Designing a nanobody against an EthD domain-containing protein

A phenylalanine near the end of the target chain marks this site, offering a broad aromatic face on a strand that lies beside a helical surface. The target is an EthD domain-containing protein from Actinomycetota, possibly one domain of it, and the binder is a 120-residue nanobody. All structures and outcomes here are predictions from a structural model, plausible but unverified by experiment.

Target sequence: MFKAVVLWERAPDADWYARHTELCKQVPGVTFRAGRILGSPAGKPDREQYAEFEFADRESFDRGMSSMEMGAAVEDGQTQGIPFHVYFVEVA

Starting nanobody: QVQLQESGGGLVQAGGSLRLSCAASGSLSEFSVMGWYRQAPGKQRELLASISSYGVTGYADSVKDRFTISRDNAKNTVYLQINSLKPEDTAVYYCNSIDTDENGLLLLYWGQGTQVTVSS

Backbone model:
């Protein structure tokens, strides 16, 4: 199982983010989940919004990441001026 | 820092073909995705095709039977072969790359564009 994990430095506007996730859900082969980061034992977290794009295998991950829908989601995400970080994960 | 430079645009008659190139200066990760967009006067920029460093492609329905994207990782270059050109394909064509820095920060780079003009 493969994931793209997305961490936003600040939480985007909730109404905007709800519309943004509709683009994210269109990525072929994806199970998309998102949630607000509640906190950290180390103090105030420097990431406030979580998202993940989950794919069953490497082939579906590669297709999802190079899809037109993913490109649209990335471009849409860039419009808010909030930095976000992306990590690719192979789940054992 | 990545800089993108497009080339290969020009004037061509309807039914003709062009091969666009986009060379990246700097390092791209194995997870980078490169793509081609176009923007006609008065219209929104549209994504045409994308390709991963592993050669996995995506295409807009409007162009998938006429356009072919390819990528040469050794040359850090992406190509767009555009065939059976129509006057409505007249636009500025832009290359982009989607990658991250060493801390995972998403980086979106754009080229300056190359003009494609299709005469009837």
């Amino acid at each position: 199982m493969f994931k793209a994990v997305v961490l936003w430095e600040r939480a985007p506007d909730a109404d905007w983010y709800a519309r943004h996730t509709e683009l994210c859900k269109q990525v072929p082969g994806v199970t998309f989940r998102a949630g607000r980061i509640l906190g950290s034992p180390a103090g105030k977290p420097d990431r406030e919004q979580y998202a993940e794009f989950e794919f069953a295998d490497r082939e579906s991950f590669d297709r999802g990441m190079s899809s037109m829908e993913m490109g649209a989601a990335v471009e849409d995400g860039q419009t808010q001026g909030i930095p976000f970080h992306v990590y690719f994960v192979e789940v054992a | 820092q990545v800089q993108l430079q497009e080339s290969g645009g020009g004037l061509v008659q309807a039914g003709g073909s062009l091969r666009l190139s986009c060379a990246a200066s700097g390092s791209l990760s194995e997870f980078s995705v490169m793509g081609w967009y176009r923007q006609a006067p008065g219209k929104q920029r549209e994504l045409l095709a994308s390709i991963s460093s592993y050669g996995v492609t995506g295409y807009a329905d409007s162009v998938k039977d006429r356009f072919t994207i390819s990528r040469d990782n050794a040359k850090n270059t992406v190509y767009l072969q555009i065939n059976s050109l129509k006057p409505e394909d007249t636009a500025v064509y832009y290359c982009n790359s989607i990658d991250t820095d060493e801390n995972g920060l998403l980086l979106l780079y754009w080229g300056q564009g190359t003009q494609v003009t299709v005469s009837s």

Numbering runs sequentially along each chain and follows no antibody scheme. At the start, the binder's CDR3 loop, from N103 to L106, hydrogen-bonds to the backbone of the target strand from F84 to Y87. In CDR1, binder F31 rests against that landmark phenylalanine, target F88. CDR2 meets the helical surface around target D62, R63 and S66, while framework residues R45 and L47 reach target E75 and M68. Each variant is built on, and compared with, the best design so far, called the working design.

The first variant carries I98L and G104D, both in CDR3, and is predicted to be a far looser binder than the working design. L98 still touches target V74. D104 keeps the backbone bond to target V86 and adds contact with Y87, but binder N103 loses its bond to Y87 and L106 leaves target Q78. A carboxylate may be unwelcome against an aromatic ring, although the altered shape at 98 could also be responsible. Neither edit is kept.

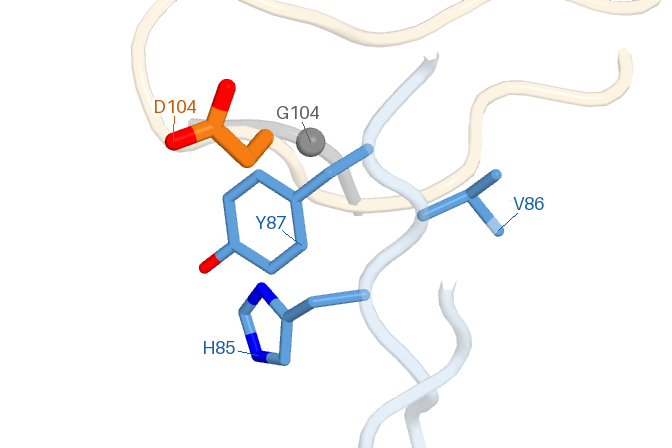
G104D beside target H85, V86 and Y87, with the old side chain gray, the new one orange and target residues blue. Throughout, dashed lines are the polar contacts of just the one model drawn; some don't hold up in repeat predictions, and the text doesn't count them.

Next comes F31M in CDR1, and predicted affinity worsens sharply. The methionine still reaches target F88 and also touches F61, while the salt bridge from binder R45 to target E75 disappears. A flexible chain probably supports this aromatic patch less well than a flat ring does, even though it reaches another neighbour. F31 stays.

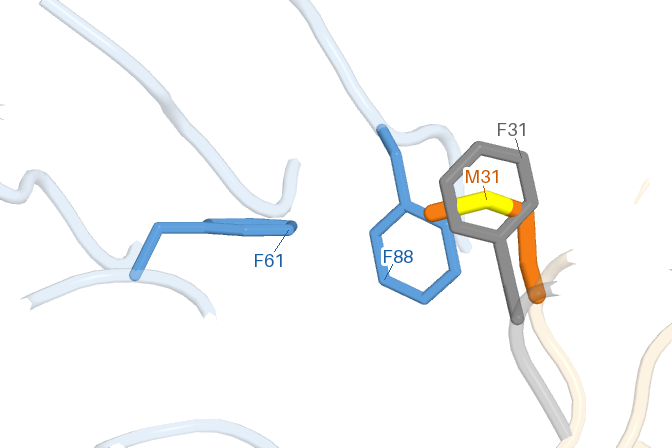
F31M with target F61 and F88.

What S52R in CDR2 and L105M in CDR3 produce is much weaker predicted binding. Before the edits, S52 only grazes target S66, whereas L105 lies against target P83 and H85. Afterwards the binder cannot be placed reliably, so there are no new contacts to interpret and neither edit can be singled out. Both are dropped.

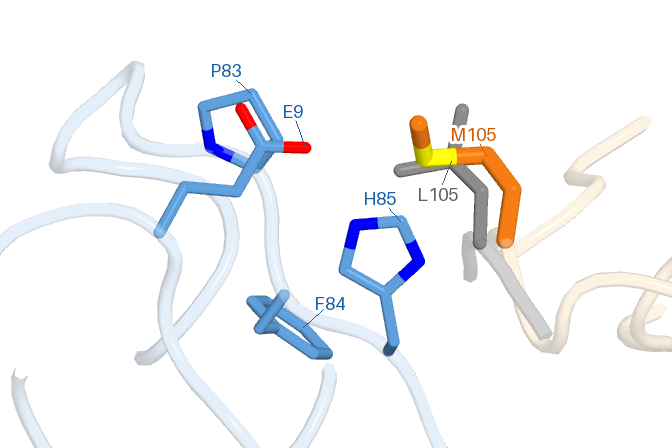
L105M with target E9, P83, F84 and H85.

L105V with L106R appears, in the model, to impair binding severely, and is discarded. Again the position of the binder is uncertain. The original L106 sits among target V74, Q78, F84 and V86, a mostly nonpolar setting where a charge would plausibly be costly. Valine also shortens the side chain at 105 and branches close to the backbone, so either edit could contribute.

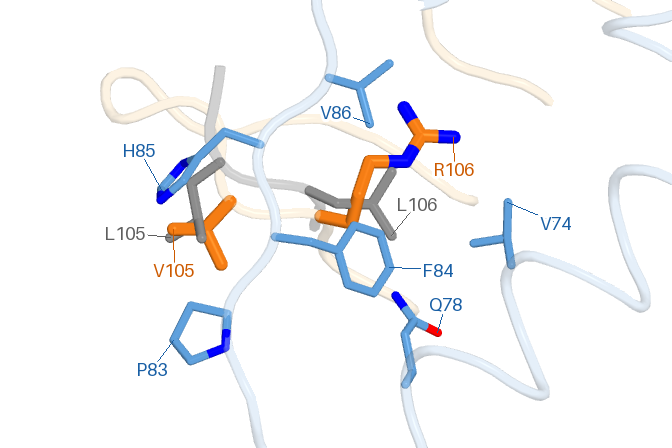
L105V and L106R with target V74, Q78, P83, F84, H85 and V86.

The variant under evaluation now combines G104A and L108T in CDR3, and it is predicted to be a tighter binder. A104 preserves the backbone bond to target V86 and brings a methyl group against Y87. T108 replaces a nonpolar contact with a hydrogen bond to target Q78, a sensible match for an amide. The N103 bond to Y87 and the L106 contact with Q78 vanish, as they did with I98L and G104D, so those losses alone cannot explain that earlier result. The credit cannot be divided, and both edits enter the working design.

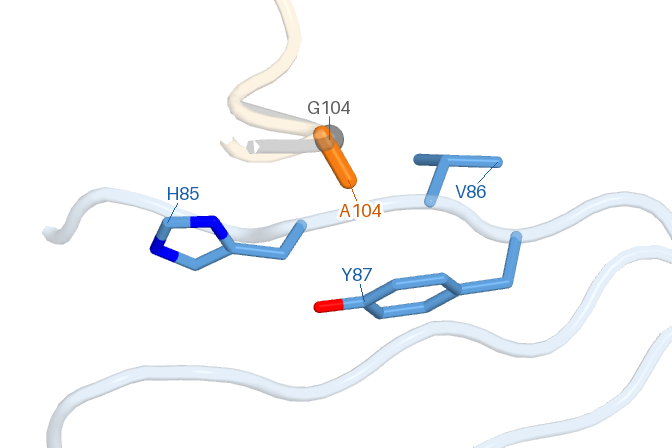
G104A with target H85, V86 and Y87.

With S50H in CDR2 and T100I in CDR3, predicted affinity worsens. H50 retains the serine's hydrogen bond to the backbone of target S66 and presses against that residue too. I100 reaches target F88, where threonine only brushed V86, and binder L106 regains Q78. These added contacts do not explain the decline, and the pair is set aside.

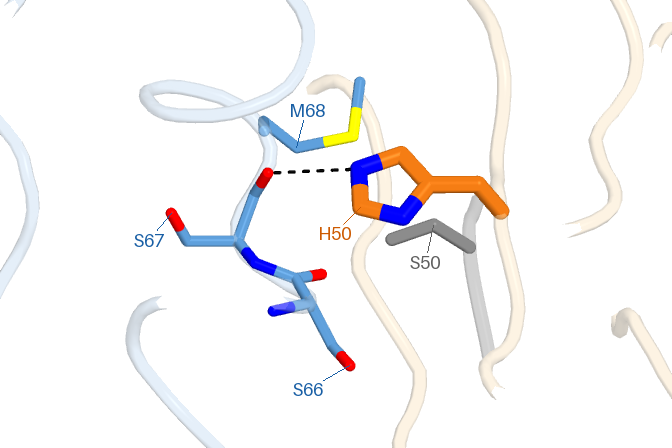
S50H with target S66, S67 and M68.

Together, S52N and V56T in CDR2 produce tighter predicted binding. N52 lies at the fringe of target D62 as well as S66. T56 keeps the valine's backbone bond to S66 and its contact with D62, but lets go of target R63, while binder L47 picks up target G71. Small polar groups may suit this charged surface, though the contacts give no decisive reason. Both edits are carried forward.

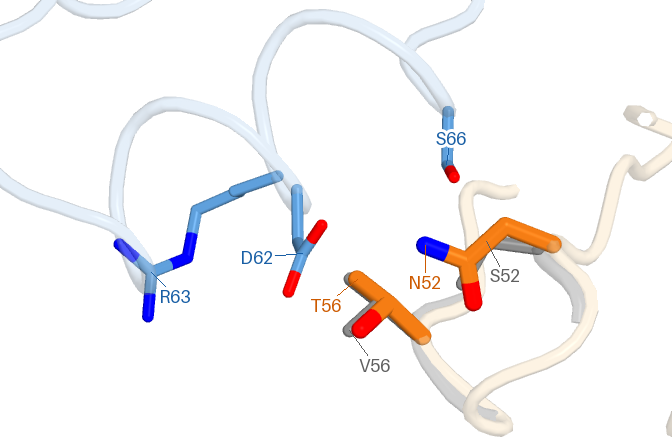
S52N and V56T with target D62, R63 and S66.

G58I, also in CDR2, appears to impair predicted binding greatly. The binder's glycine makes only slight contact with target S66 and M68, whereas isoleucine presses on S66 and S67. Some other contacts form, but binder T56 loses its backbone bond to S66 and L47 leaves G71. The added bulk probably pushes CDR2 out of position, and the edit is dropped.

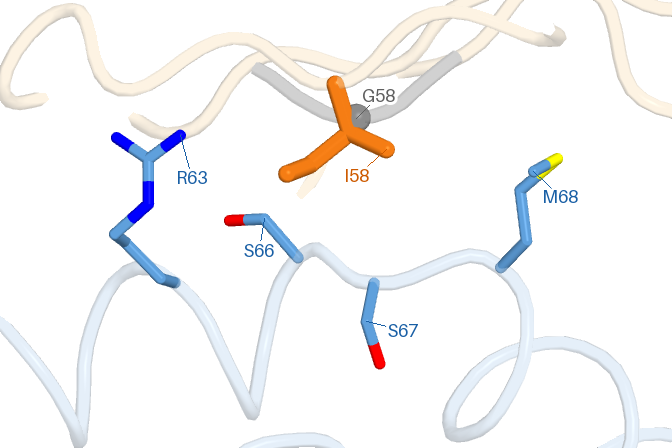
G58I with target R63, S66, S67 and M68.

Here it is G58Y that is evaluated, and the result is a far looser binder in the model. The ring lies against target S67 and M68, yet the T56 backbone bond and the L47 contact with G71 are lost again. Differently shaped side chains causing the same losses suggest a shortage of room, so the glycine stays.

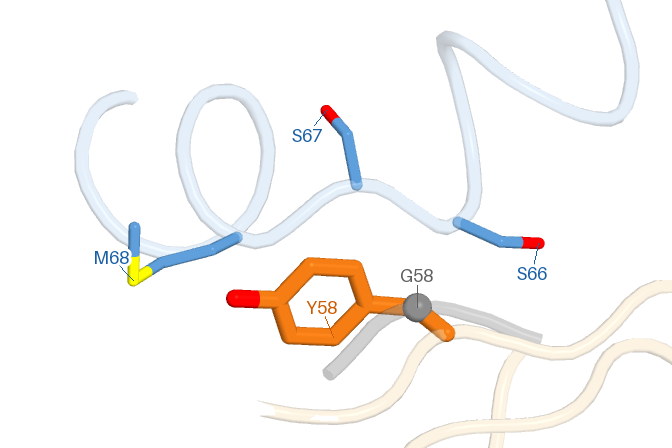
G58Y with target S66, S67 and M68.

The next edits are I51T in CDR2 and L105M in CDR3, and computed affinity falls. Position 51 hardly meets target S66 with either side chain. M105 reproduces the leucine's contacts with target P83 and H85, including the backbone bond, but binder T56 loses its bond to S66. That loss may matter, though it cannot be assigned to either edit. Neither is retained.

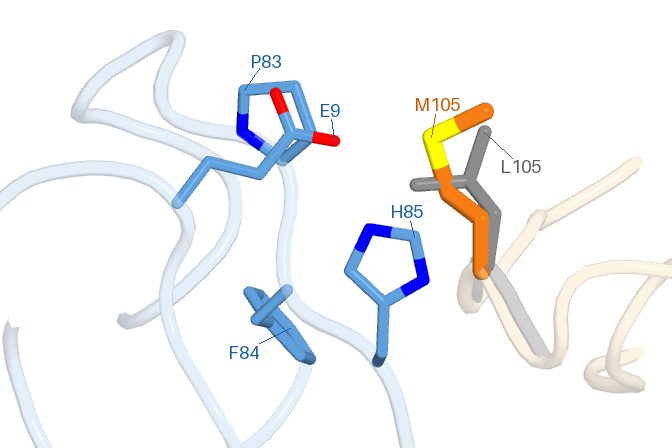
L105M with target E9, P83, F84 and H85.

What F31V and L105S produce is far weaker predicted binding, with no dependable placement of the binder. The pair removes the ring that meets target F88 and the leucine that covers P83 and H85. Shrinking both presumably gives up too much nonpolar surface, and the working design is unchanged.

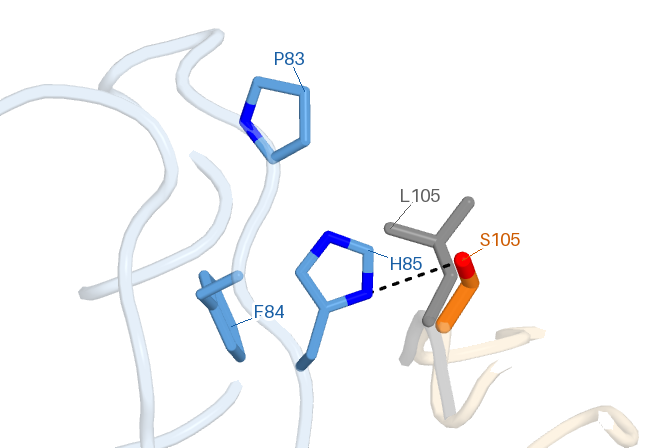
L105S with target P83, F84 and H85.

S50Y with L105N appears to impair binding heavily in the model, which again cannot settle on a complex. Tyrosine is far larger than the serine that bonds to the backbone of target S66, and asparagine is polar where leucine met target P83. Crowding or lost nonpolar contact could each be the cause. Both edits are discarded.

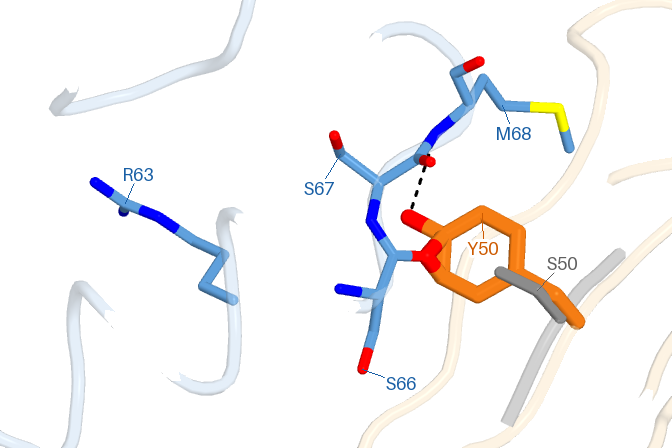
S50Y with target R63, S66, S67 and M68.

Evaluated on its own, L105H gives a binder predicted to be looser than the working design. Histidine keeps the contacts with target P83 and H85 and the backbone bond to H85, while binder L47 loses target G71. The local contacts do not explain the drop. Since this edit stands alone, it is the most direct hint that leucine's shape and nonpolar character suit the position, and L105 remains.

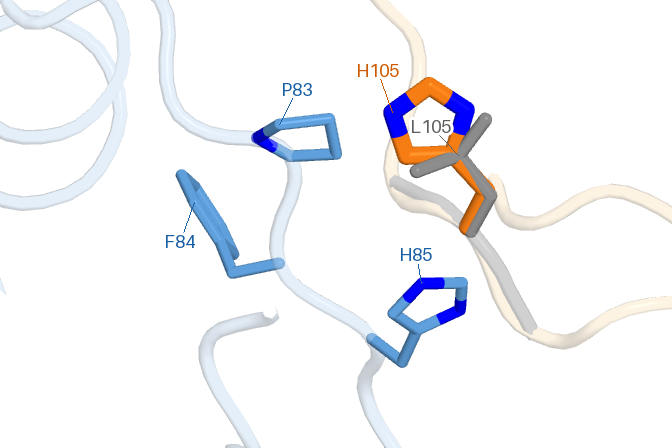
L105H with target P83, F84 and H85.

Next is Y54R in CDR2, and predicted affinity improves. The tyrosine rests against target R58. The arginine keeps that contact and adds a salt bridge to target D62, while binder T56 regains R63 and L47 loses G71. Placing a positive charge near target R58 might seem risky, but the salt bridge apparently outweighs the repulsion. R54 joins the working design.

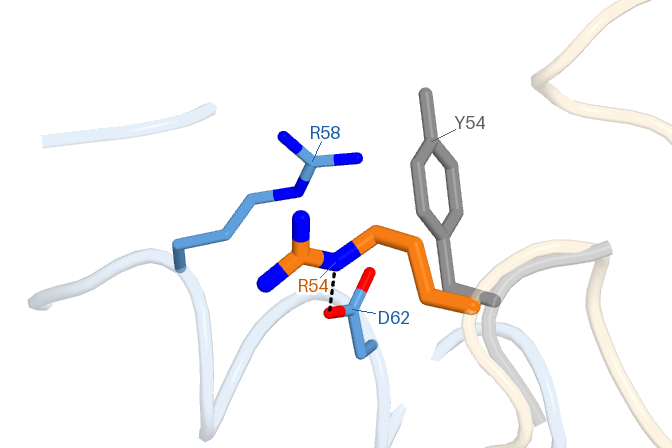
Y54R with target R58 and D62.

F31W and N103T together produce essentially unaltered predicted binding. The larger ring at 31 spreads from target F88 to F61 and R58, and T103 maintains the backbone bond to target H85, which needs no particular side chain. Both edits seem tolerated, although opposing effects could cancel. With no clear gain, neither is adopted.

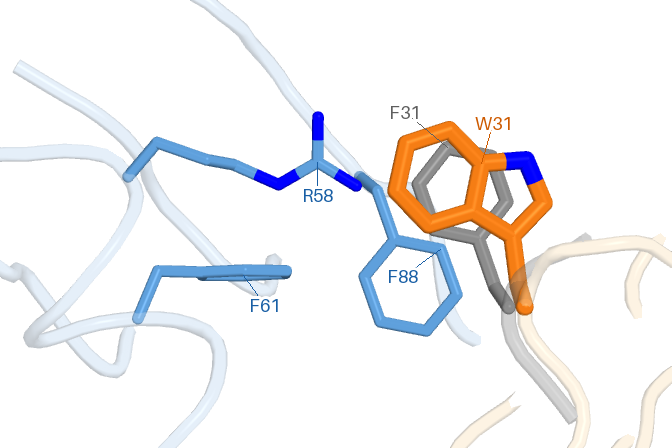
F31W with target R58, F61 and F88.

G58L with L106F appears to impair predicted binding severely, and is not kept. Binder L58 presses on target S66 and S67, and the T56 backbone bond is lost, as with the other replacements of this glycine. F106 keeps the leucine's nonpolar partners and reaches target F88, but exchanges the backbone bond to F84 for one to Q78. Binder L105 also loses its bond to H85. The ring may disturb the strand pairing, though crowding at 58 could account for the outcome by itself.

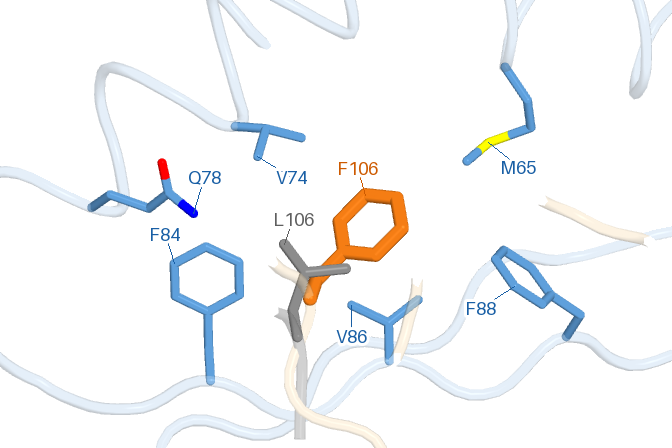
L106F with target M65, V74, Q78, F84, V86 and F88.

When L106M is evaluated, the binder is predicted to be about as tight as the working design. Methionine gives up target V74 but keeps the contacts with F84 and V86 and the backbone bond to F84. A flexible nonpolar chain of similar size seems acceptable here, but offers no clear advantage, so L106 stays.

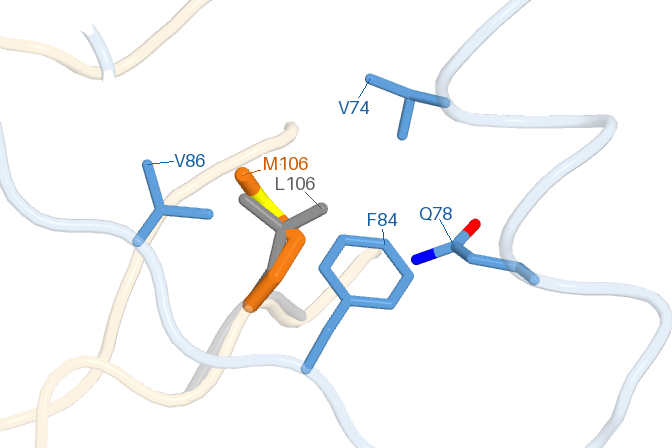
L106M with target V74, Q78, F84 and V86.

The best design overall carries S52N, Y54R, V56T, G104A and L108T, and is predicted to bind far better than the starting nanobody. Its interface is modelled with confidence and includes a hydrogen bond from binder N52 to target D62.

Final nanobody: QVQLQESGGGLVQAGGSLRLSCAASGSLSEFSVMGWYRQAPGKQRELLASINSRGTTGYADSVKDRFTISRDNAKNTVYLQINSLKPEDTAVYYCNSIDTDENALLLTYWGQGTQVTVSS

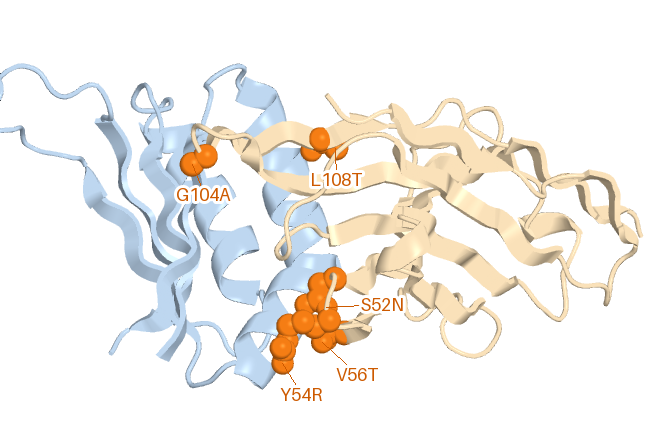
The whole final complex, with the target pale blue, the binder pale orange and the side chains that differ from the start as orange spheres.

The predictions favor a binder whose CDR3 pairs with the target backbone from F84 to V86. Along that strand they favor leucine at binder 105 against target P83 and H85, and leucine or methionine at 106 against F84 and V86. Alanine at 104, beside target Y87, and threonine at 108, bonding to Q78, are favored as a pair. Target F88 is best met by an aromatic ring at binder 31.

On the helical side, the predictions favor polar chemistry: arginine at binder 54 to pair with target D62, asparagine and threonine together at 52 and 56, and serine at 50 bonding to the backbone of S66. They argue against bulk at binder 58, where glycine leaves CDR2 room, and against replacing L105. From paired edits only, they also caution against charge at 104 or 106 and large rings at 50. Extra contact is a poor trade when it costs the backbone hydrogen bonds to target S66 or the strand.